The target is a DUF4286 family protein from Shewanella.

Target sequence: MIIYQVDLKIKNEVLVEYLSWLKPHIEKMMTFQGFLNAELCERVDLIDKGFSHFSVIYHLISEVDLQAYFDTYAKAMRDEGSKRFGDACQASRTVYRVNMSIERD

Starting binder sequence: QRRRRSYRQRRRRFRRRIRQQQQQQQQNQQRRRQRGNGGSSRQQRQQQRIIQQILQLIQQNEGDPEWARFLRRLLQRYQQQQQQQQQ

Every structure and binding outcome here is a computed prediction, with no experiment behind it.

## Round 1

The binder's Gln46 grazes the target's Glu13, and its Leu74 rests on the target's Leu15. With Gln46 to Val and Leu74 to Ile, is binding better, worse or the same?

The prediction is about the same, so the starting design remains the parent sequence. Val46 still only grazes Glu13, while Ile74 trades Leu15 for the target's Glu42 and Phe54, perhaps an even exchange.

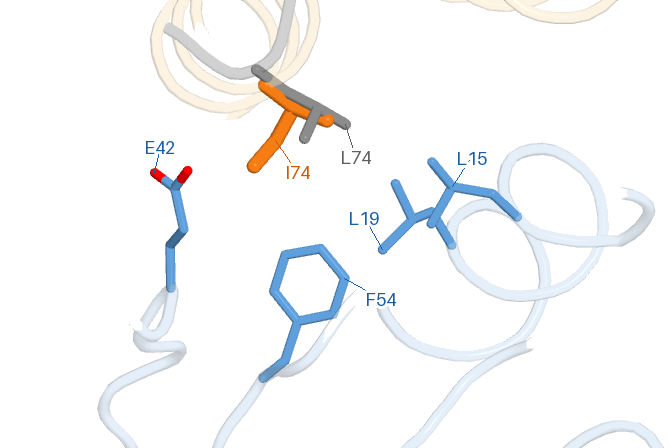
Leu74 to Ile near the target's Leu15, Glu42 and Phe54, with the old side chain gray, the new one orange and target residues blue. The close-ups each come from a single predicted structure, whose polar contacts are dashed; the text follows the consensus of the predictions, so the two can differ.

## Round 2

Phe70 lies against the target's Leu19, Leu40 and Phe54. Tyr78 hydrogen-bonds to the target's Asn12 and Ser52 and leans on Asn12 and Leu15. After Phe70 to Tyr and Tyr78 to Arg, does the binder attach better?

No, it is predicted to attach less well. The variant cannot be placed reliably, though either mutation may bring unwelcome polarity to a greasy surface.

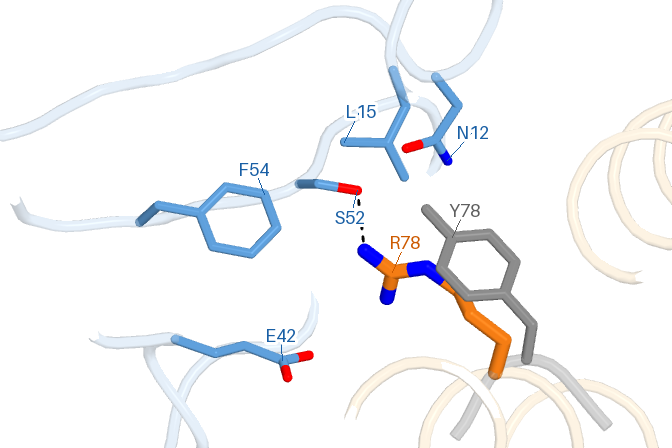
Tyr78 to Arg, with the target's Asn12, Leu15 and Ser52.

## Round 3

Tyr78 touches the target's Asn12, Leu15 and Ser52, while Gln81, also in the binder's third helix, has no lasting contact. Is Tyr78 to Leu with Gln81 to Glu an upgrade?

Yes, a predicted upgrade, and this becomes the parent sequence. Leu78 only brushes Asn12 and Leu15, and Glu81 finds no steady partner. However, Leu74 now reaches the target's Phe54, and Arg77 gains a hydrogen bond to Ser52 while losing its packing against the target's Glu42. Removing the ring may let these neighbors settle, although this round cannot separate the mutations.

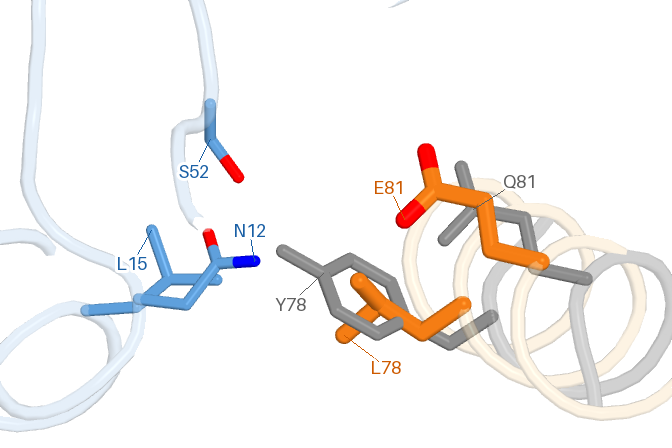
Tyr78 to Leu and Gln81 to Glu, with the target's Asn12, Leu15 and Ser52.

## Round 4

Arg77 forms a salt bridge with the target's Glu42 and a hydrogen bond with Ser52, and Gln85 rests on the target's Lys49. Would ordering Arg77 to His with Gln85 to Glu give a better binder?

No, a worse one is expected. Glu85 stays against Lys49, but His77 hardly reaches Glu42. Histidine is shorter and mostly uncharged, so the lost salt bridge is a likely cause.

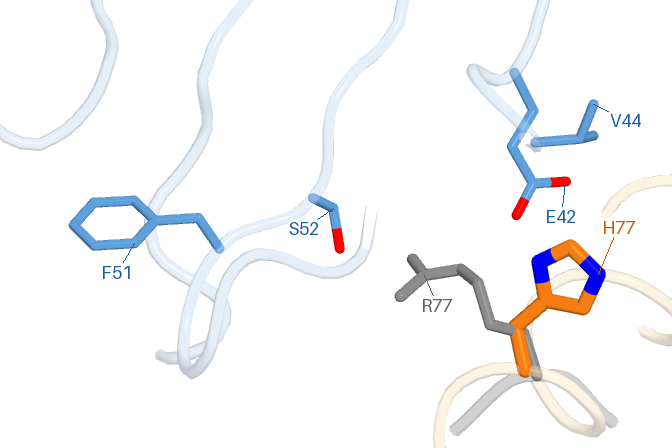
Arg77 to His, with the target's Glu42 and Ser52.

## Round 5

Ile50, in the second helix, sits against the target's Asn12 and Glu13. Asp64, in a loop, forms a salt bridge with the target's Lys23. How does Ile50 to Thr with Asp64 to Ser compare with the parent sequence?

It is computed to be worse. Thr50 hydrogen-bonds to the backbone of Asn12, Ser64 just skims Lys23, and Ile54 meets the target's Val16. These gains apparently fail to replace the lost packing and charge pair.

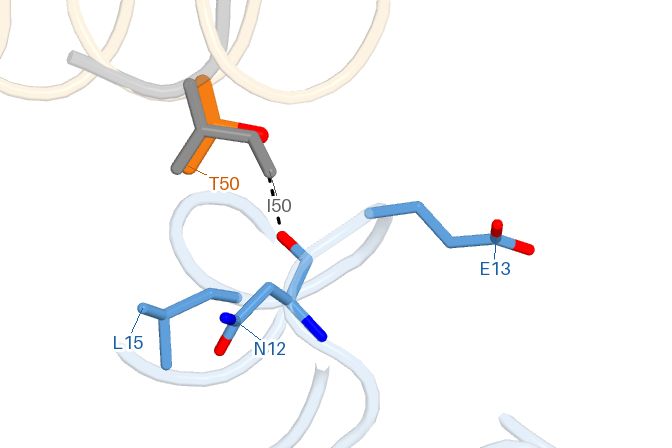
Ile50 to Thr, with the target's Asn12 and Glu13.

## Round 6

Phe70 covers the target's Leu19, Leu40 and Phe54, and Leu74 contacts Leu15 and Phe54. Does the binder hold on better after Phe70 to Leu and Leu74 to Lys?

No, its predicted hold is far weaker. Leu70 loses Leu19. Lys74 keeps Leu15, loses Phe54 and bonds with the target's Glu42 and Ser52, while Arg77 gives up Ser52 and touches the target's Val44. The new polar links probably cannot repay the thinner hydrophobic cover.

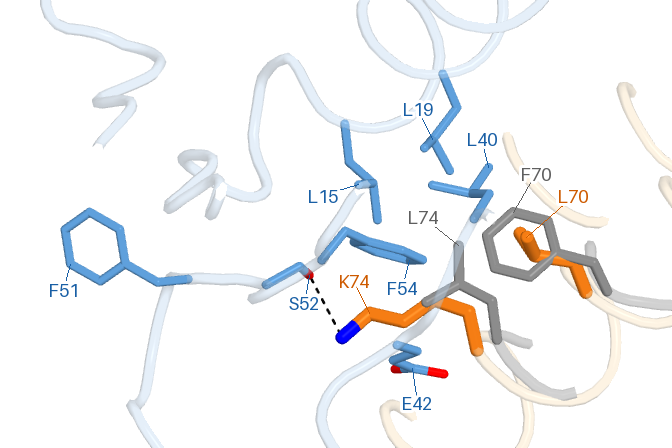
Leu74 to Lys and Phe70 to Leu, with the target's Leu19, Glu42, Ser52 and Phe54.

## Round 7

Leu74 contacts the target's Leu15 and Phe54, and Leu78 lightly touches Asn12 and Leu15. Is Leu74 to Tyr with Leu78 to Trp an upgrade?

No, it is modelled as a large downgrade, with no dependable binding position. Two bulky rings one helical turn apart may crowd the interface.

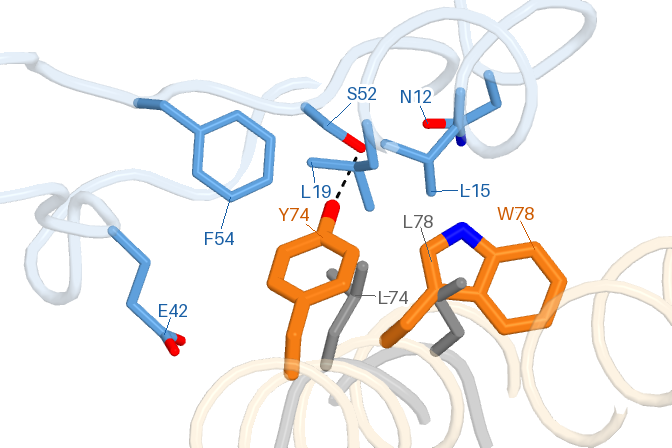
Leu74 to Tyr and Leu78 to Trp, with the target's Asn12, Leu15 and Phe54.

## Round 8

Arg77 bonds with the target's Glu42 and Ser52. Would ordering Arg77 to Asn alone give a better binder?

No, the prediction is a worse one. Asn77 hydrogen-bonds to Glu42 but offers no salt bridge and misses Ser52. As round 4 suggested, this site seems to reward arginine's reach and positive charge.

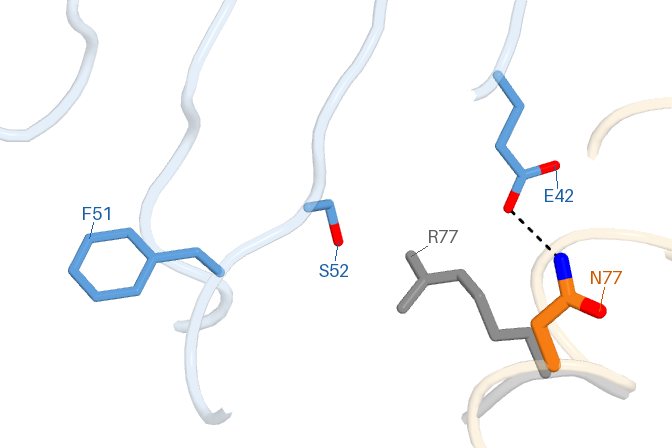
Arg77 to Asn, with the target's Glu42 and Ser52.

## Round 9

Gln43 skims the target's Lys49, and Phe70 lies on its Leu19, Leu40 and Phe54. Is Gln43 to Ile with Phe70 to Tyr better, worse or the same?

It is predicted to be far worse, and its placement is uncertain. Tyr70 also appeared in round 2, which suggests that its hydroxyl suits this nonpolar patch poorly, although neither round tests it alone.

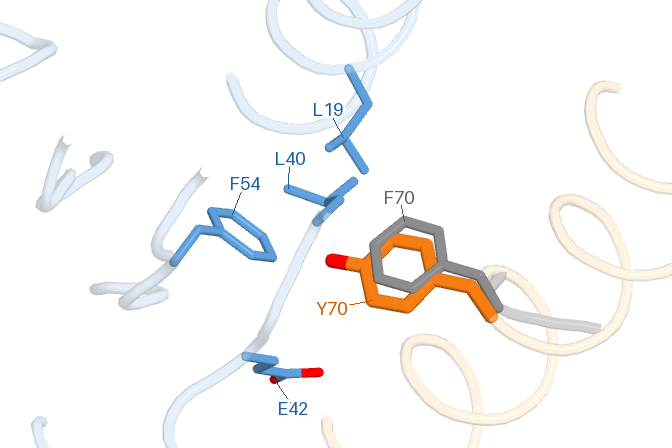
Phe70 to Tyr, with the target's Leu19, Leu40 and Phe54.

## Round 10

Ile50 nestles against the target's Asn12 and Glu13. After Ile50 to His, does the binder attach better?

No, it is expected to attach far less well. No trustworthy arrangement emerges, but a flat, polar ring may fit badly where a compact, branched side chain sat.

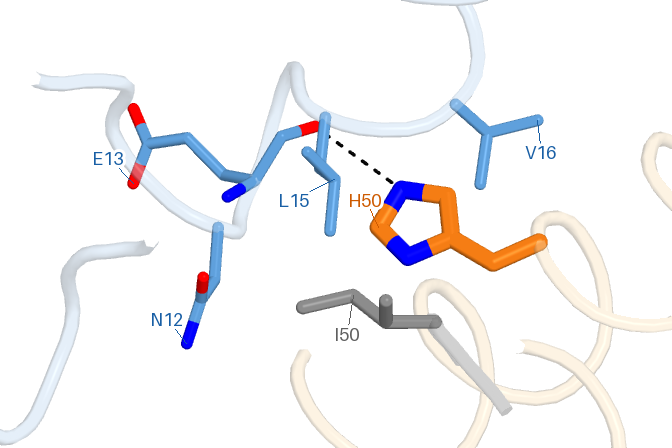
Ile50 to His, with the target's Asn12 and Glu13.

## Round 11

Gln53, in the second helix, leans on the target's Val16. Is Gln53 to His an upgrade?

No, a predicted downgrade. His53 also leans on Val16, so the contacts do not explain the difference.

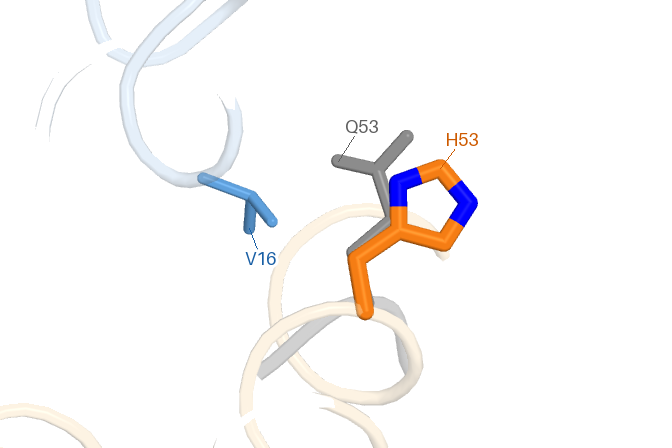
Gln53 to His, with the target's Val16.

## Round 12

Phe70 and Leu74 together cover the target's Leu15, Leu19, Leu40 and Phe54. Would ordering Phe70 to Lys with Leu74 to Asn give a better binder?

No, a much worse one is predicted, with no clear way of sitting on the target. Burying a charge and an amide costs them their contact with water, and this patch probably offers little in return.

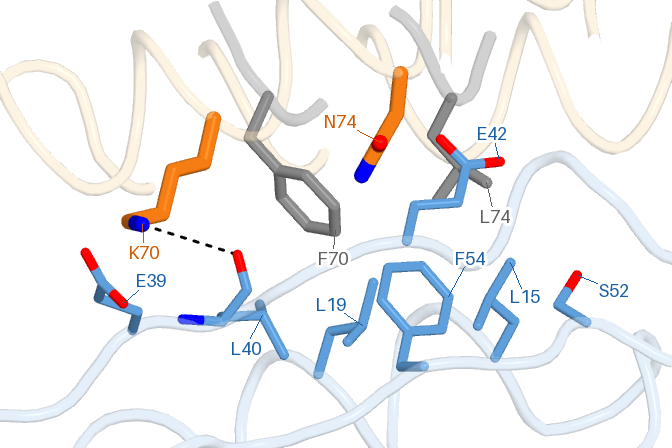
Phe70 to Lys and Leu74 to Asn, with the target's Leu15, Leu19, Leu40 and Phe54.

## Round 13

Leu78 makes light contact with the target's Asn12 and Leu15. Is Leu78 to Tyr, which restores the starting residue, better, worse or the same?

It is computed to be worse. Tyr78 regains its packing and its hydrogen bonds to the target's Asn12 and Ser52, but the binder shifts and Leu74 loses Leu15. The ring may secure its own contacts at the expense of the overall fit. Since Glu81 stays in place, this supports crediting Leu78 in round 3.

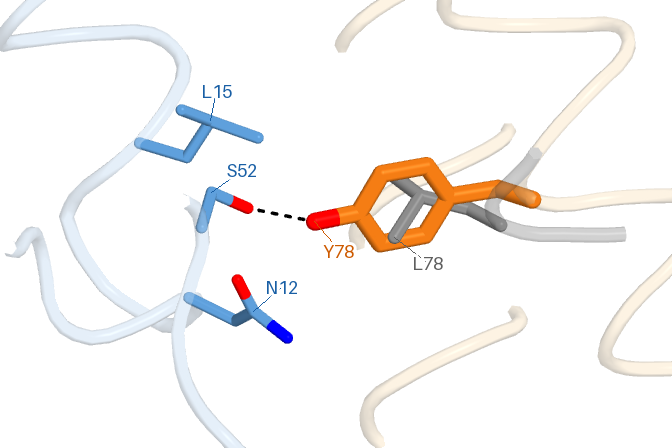
Leu78 to Tyr, with the target's Asn12, Leu15 and Ser52.

## Round 14

Leu57 brushes the target's Val16 and Ser20, and Leu74 contacts Leu15 and Phe54. Does the binder attach better after Leu57 to Arg and Leu74 to Glu?

No, predicted attachment is far poorer, and the binding position is unresolved. Both mutations replace leucine with a charge, and Glu74 might also be repelled by the target's nearby Glu42.

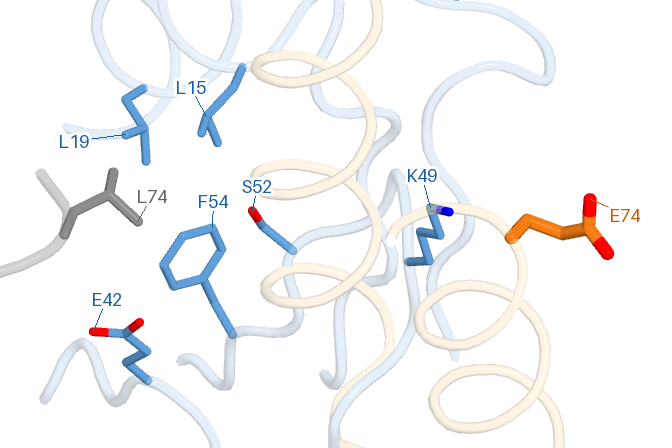
Leu74 to Glu, with the variant laid onto the earlier design's pose beside the target's Leu15, Glu42 and Phe54.

## Round 15

Leu74 sits between the target's Leu15 and Phe54. Is Leu74 to Val an upgrade?

Yes, a large predicted upgrade, and it becomes the parent sequence. Val74 keeps only Phe54, while Arg77 now also presses against the target's Ser52. A smaller nonpolar side chain may let the helix seat more snugly. Isoleucine, branched like valine but larger, brought no such gain in round 1, albeit alongside another mutation and on an earlier parent sequence.

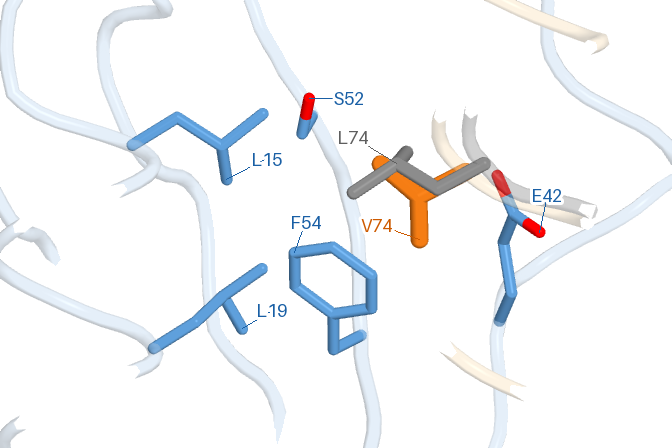
Leu74 to Val, with the target's Leu15, Ser52 and Phe54.

## Round 16

Ile50 rests on the target's Asn12 and Glu13, and Arg73 just reaches its Glu42. Would ordering Ile50 to Val with Arg73 to Val give a better binder?

No, an equivalent one is expected, so the parent sequence stays. The binder shifts, Val50 meets the target's Asn12 and Leu15, and Val73 remains marginal to Glu42. Valine probably preserves the branched, nonpolar character that position 50 needs.

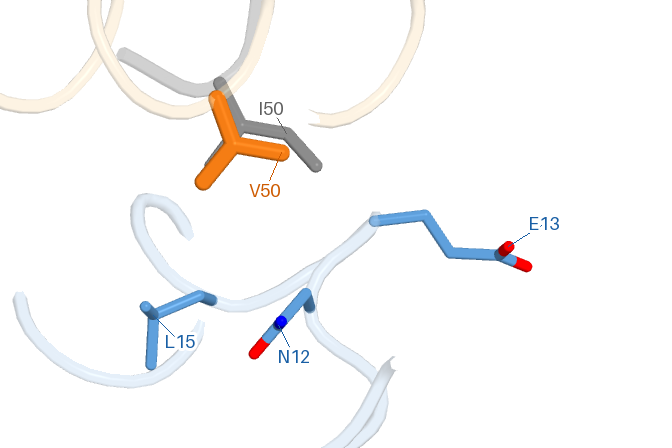
Ile50 to Val, with the target's Asn12, Glu13 and Leu15.

## Round 17

Ile50 contacts the target's loop at Asn12 and Glu13. Is Ile50 to Gln better, worse or the same?

The prediction is far worse. Gln50 hydrogen-bonds to the backbone of both residues and touches Glu13 and the target's Val16. Phe70 and Arg73 gain contacts with the target's Glu42, while Arg77 stops pressing on Ser52. The added contacts do not explain the drop, though the cost of burying a flexible polar side chain might.

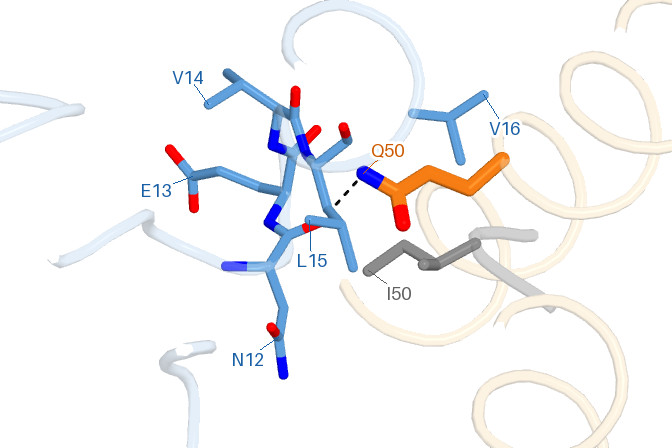
Ile50 to Gln, with the target's Asn12, Glu13 and Val16.

## Round 18

Ile50 again starts against the target's Asn12 and Glu13. After Ile50 to Tyr, does the binder attach better?

No, it is modelled as attaching far less well. Tyr50 touches the same residues, so contacts alone give no reason. As with histidine, a ring may be the wrong shape.

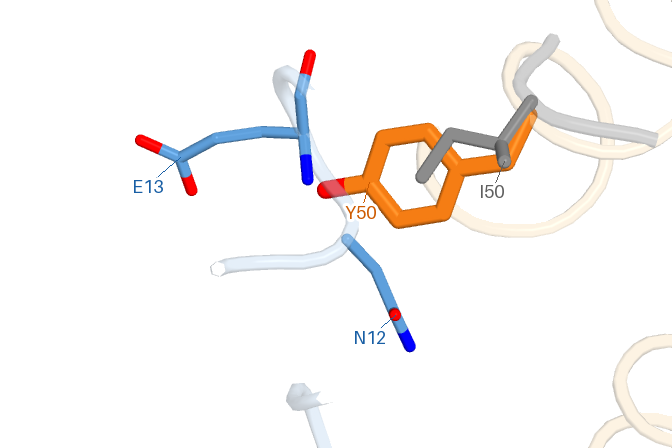
Ile50 to Tyr, with the target's Asn12 and Glu13.

## Round 19

Gln46 grazes the target's Glu13. Is Gln46 to Glu an upgrade?

No, more of a predicted sidegrade, and it is not kept. Glu46 also only grazes Glu13, probably too loosely for the like charges to matter.

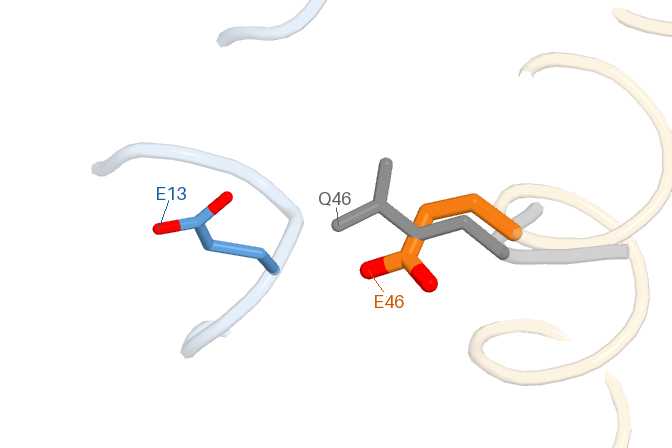
Gln46 to Glu, with the target's Glu13.

## The final design

The best design comes from round 15 and carries Leu74 to Val, Tyr78 to Leu and Gln81 to Glu. It is predicted to bind far better than the start, with a confidently modelled interface.

Final sequence: QRRRRSYRQRRRRFRRRIRQQQQQQQQNQQRRRQRGNGGSSRQQRQQQRIIQQILQLIQQNEGDPEWARFLRRVLQRLQQEQQQQQQ

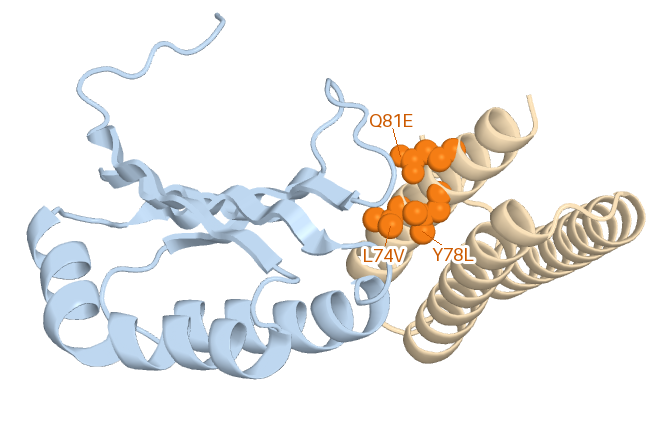
The final complex, with the target pale blue, the binder pale orange and the side chains that differ from the start as orange spheres.

## What this target wants

The predictions favor closely fitted hydrophobic side chains on the binder's third helix: Phe70 on the target's Leu19, Leu40 and Phe54, a small Val74 on Phe54, and Leu78 on Leu15. Trp67, never mutated, covers the target's Leu19, Lys23 and Leu40. On the second helix, position 50 favors isoleucine, or perhaps valine, beside the target's Asn12, while Gln53, Ile54 and Leu57 gather around its Val16.

Two salt bridges flank this core. Arg77 pairs with the target's Glu42 and also bonds to Ser52, and shorter replacements fare worse. Asp64 pairs with the target's Lys23, though it is never tested alone. Position 46 appears tolerant.

The predictions argue against polar or ring-shaped side chains at position 50, tyrosine at 78 and histidine at 53. Polar or charged residues at 70 and 74 also look unfavorable, although that evidence comes from paired mutations. Extra hydrogen bonds repeatedly accompany poorer predicted binding, so a good fit appears to matter more here than additional contacts.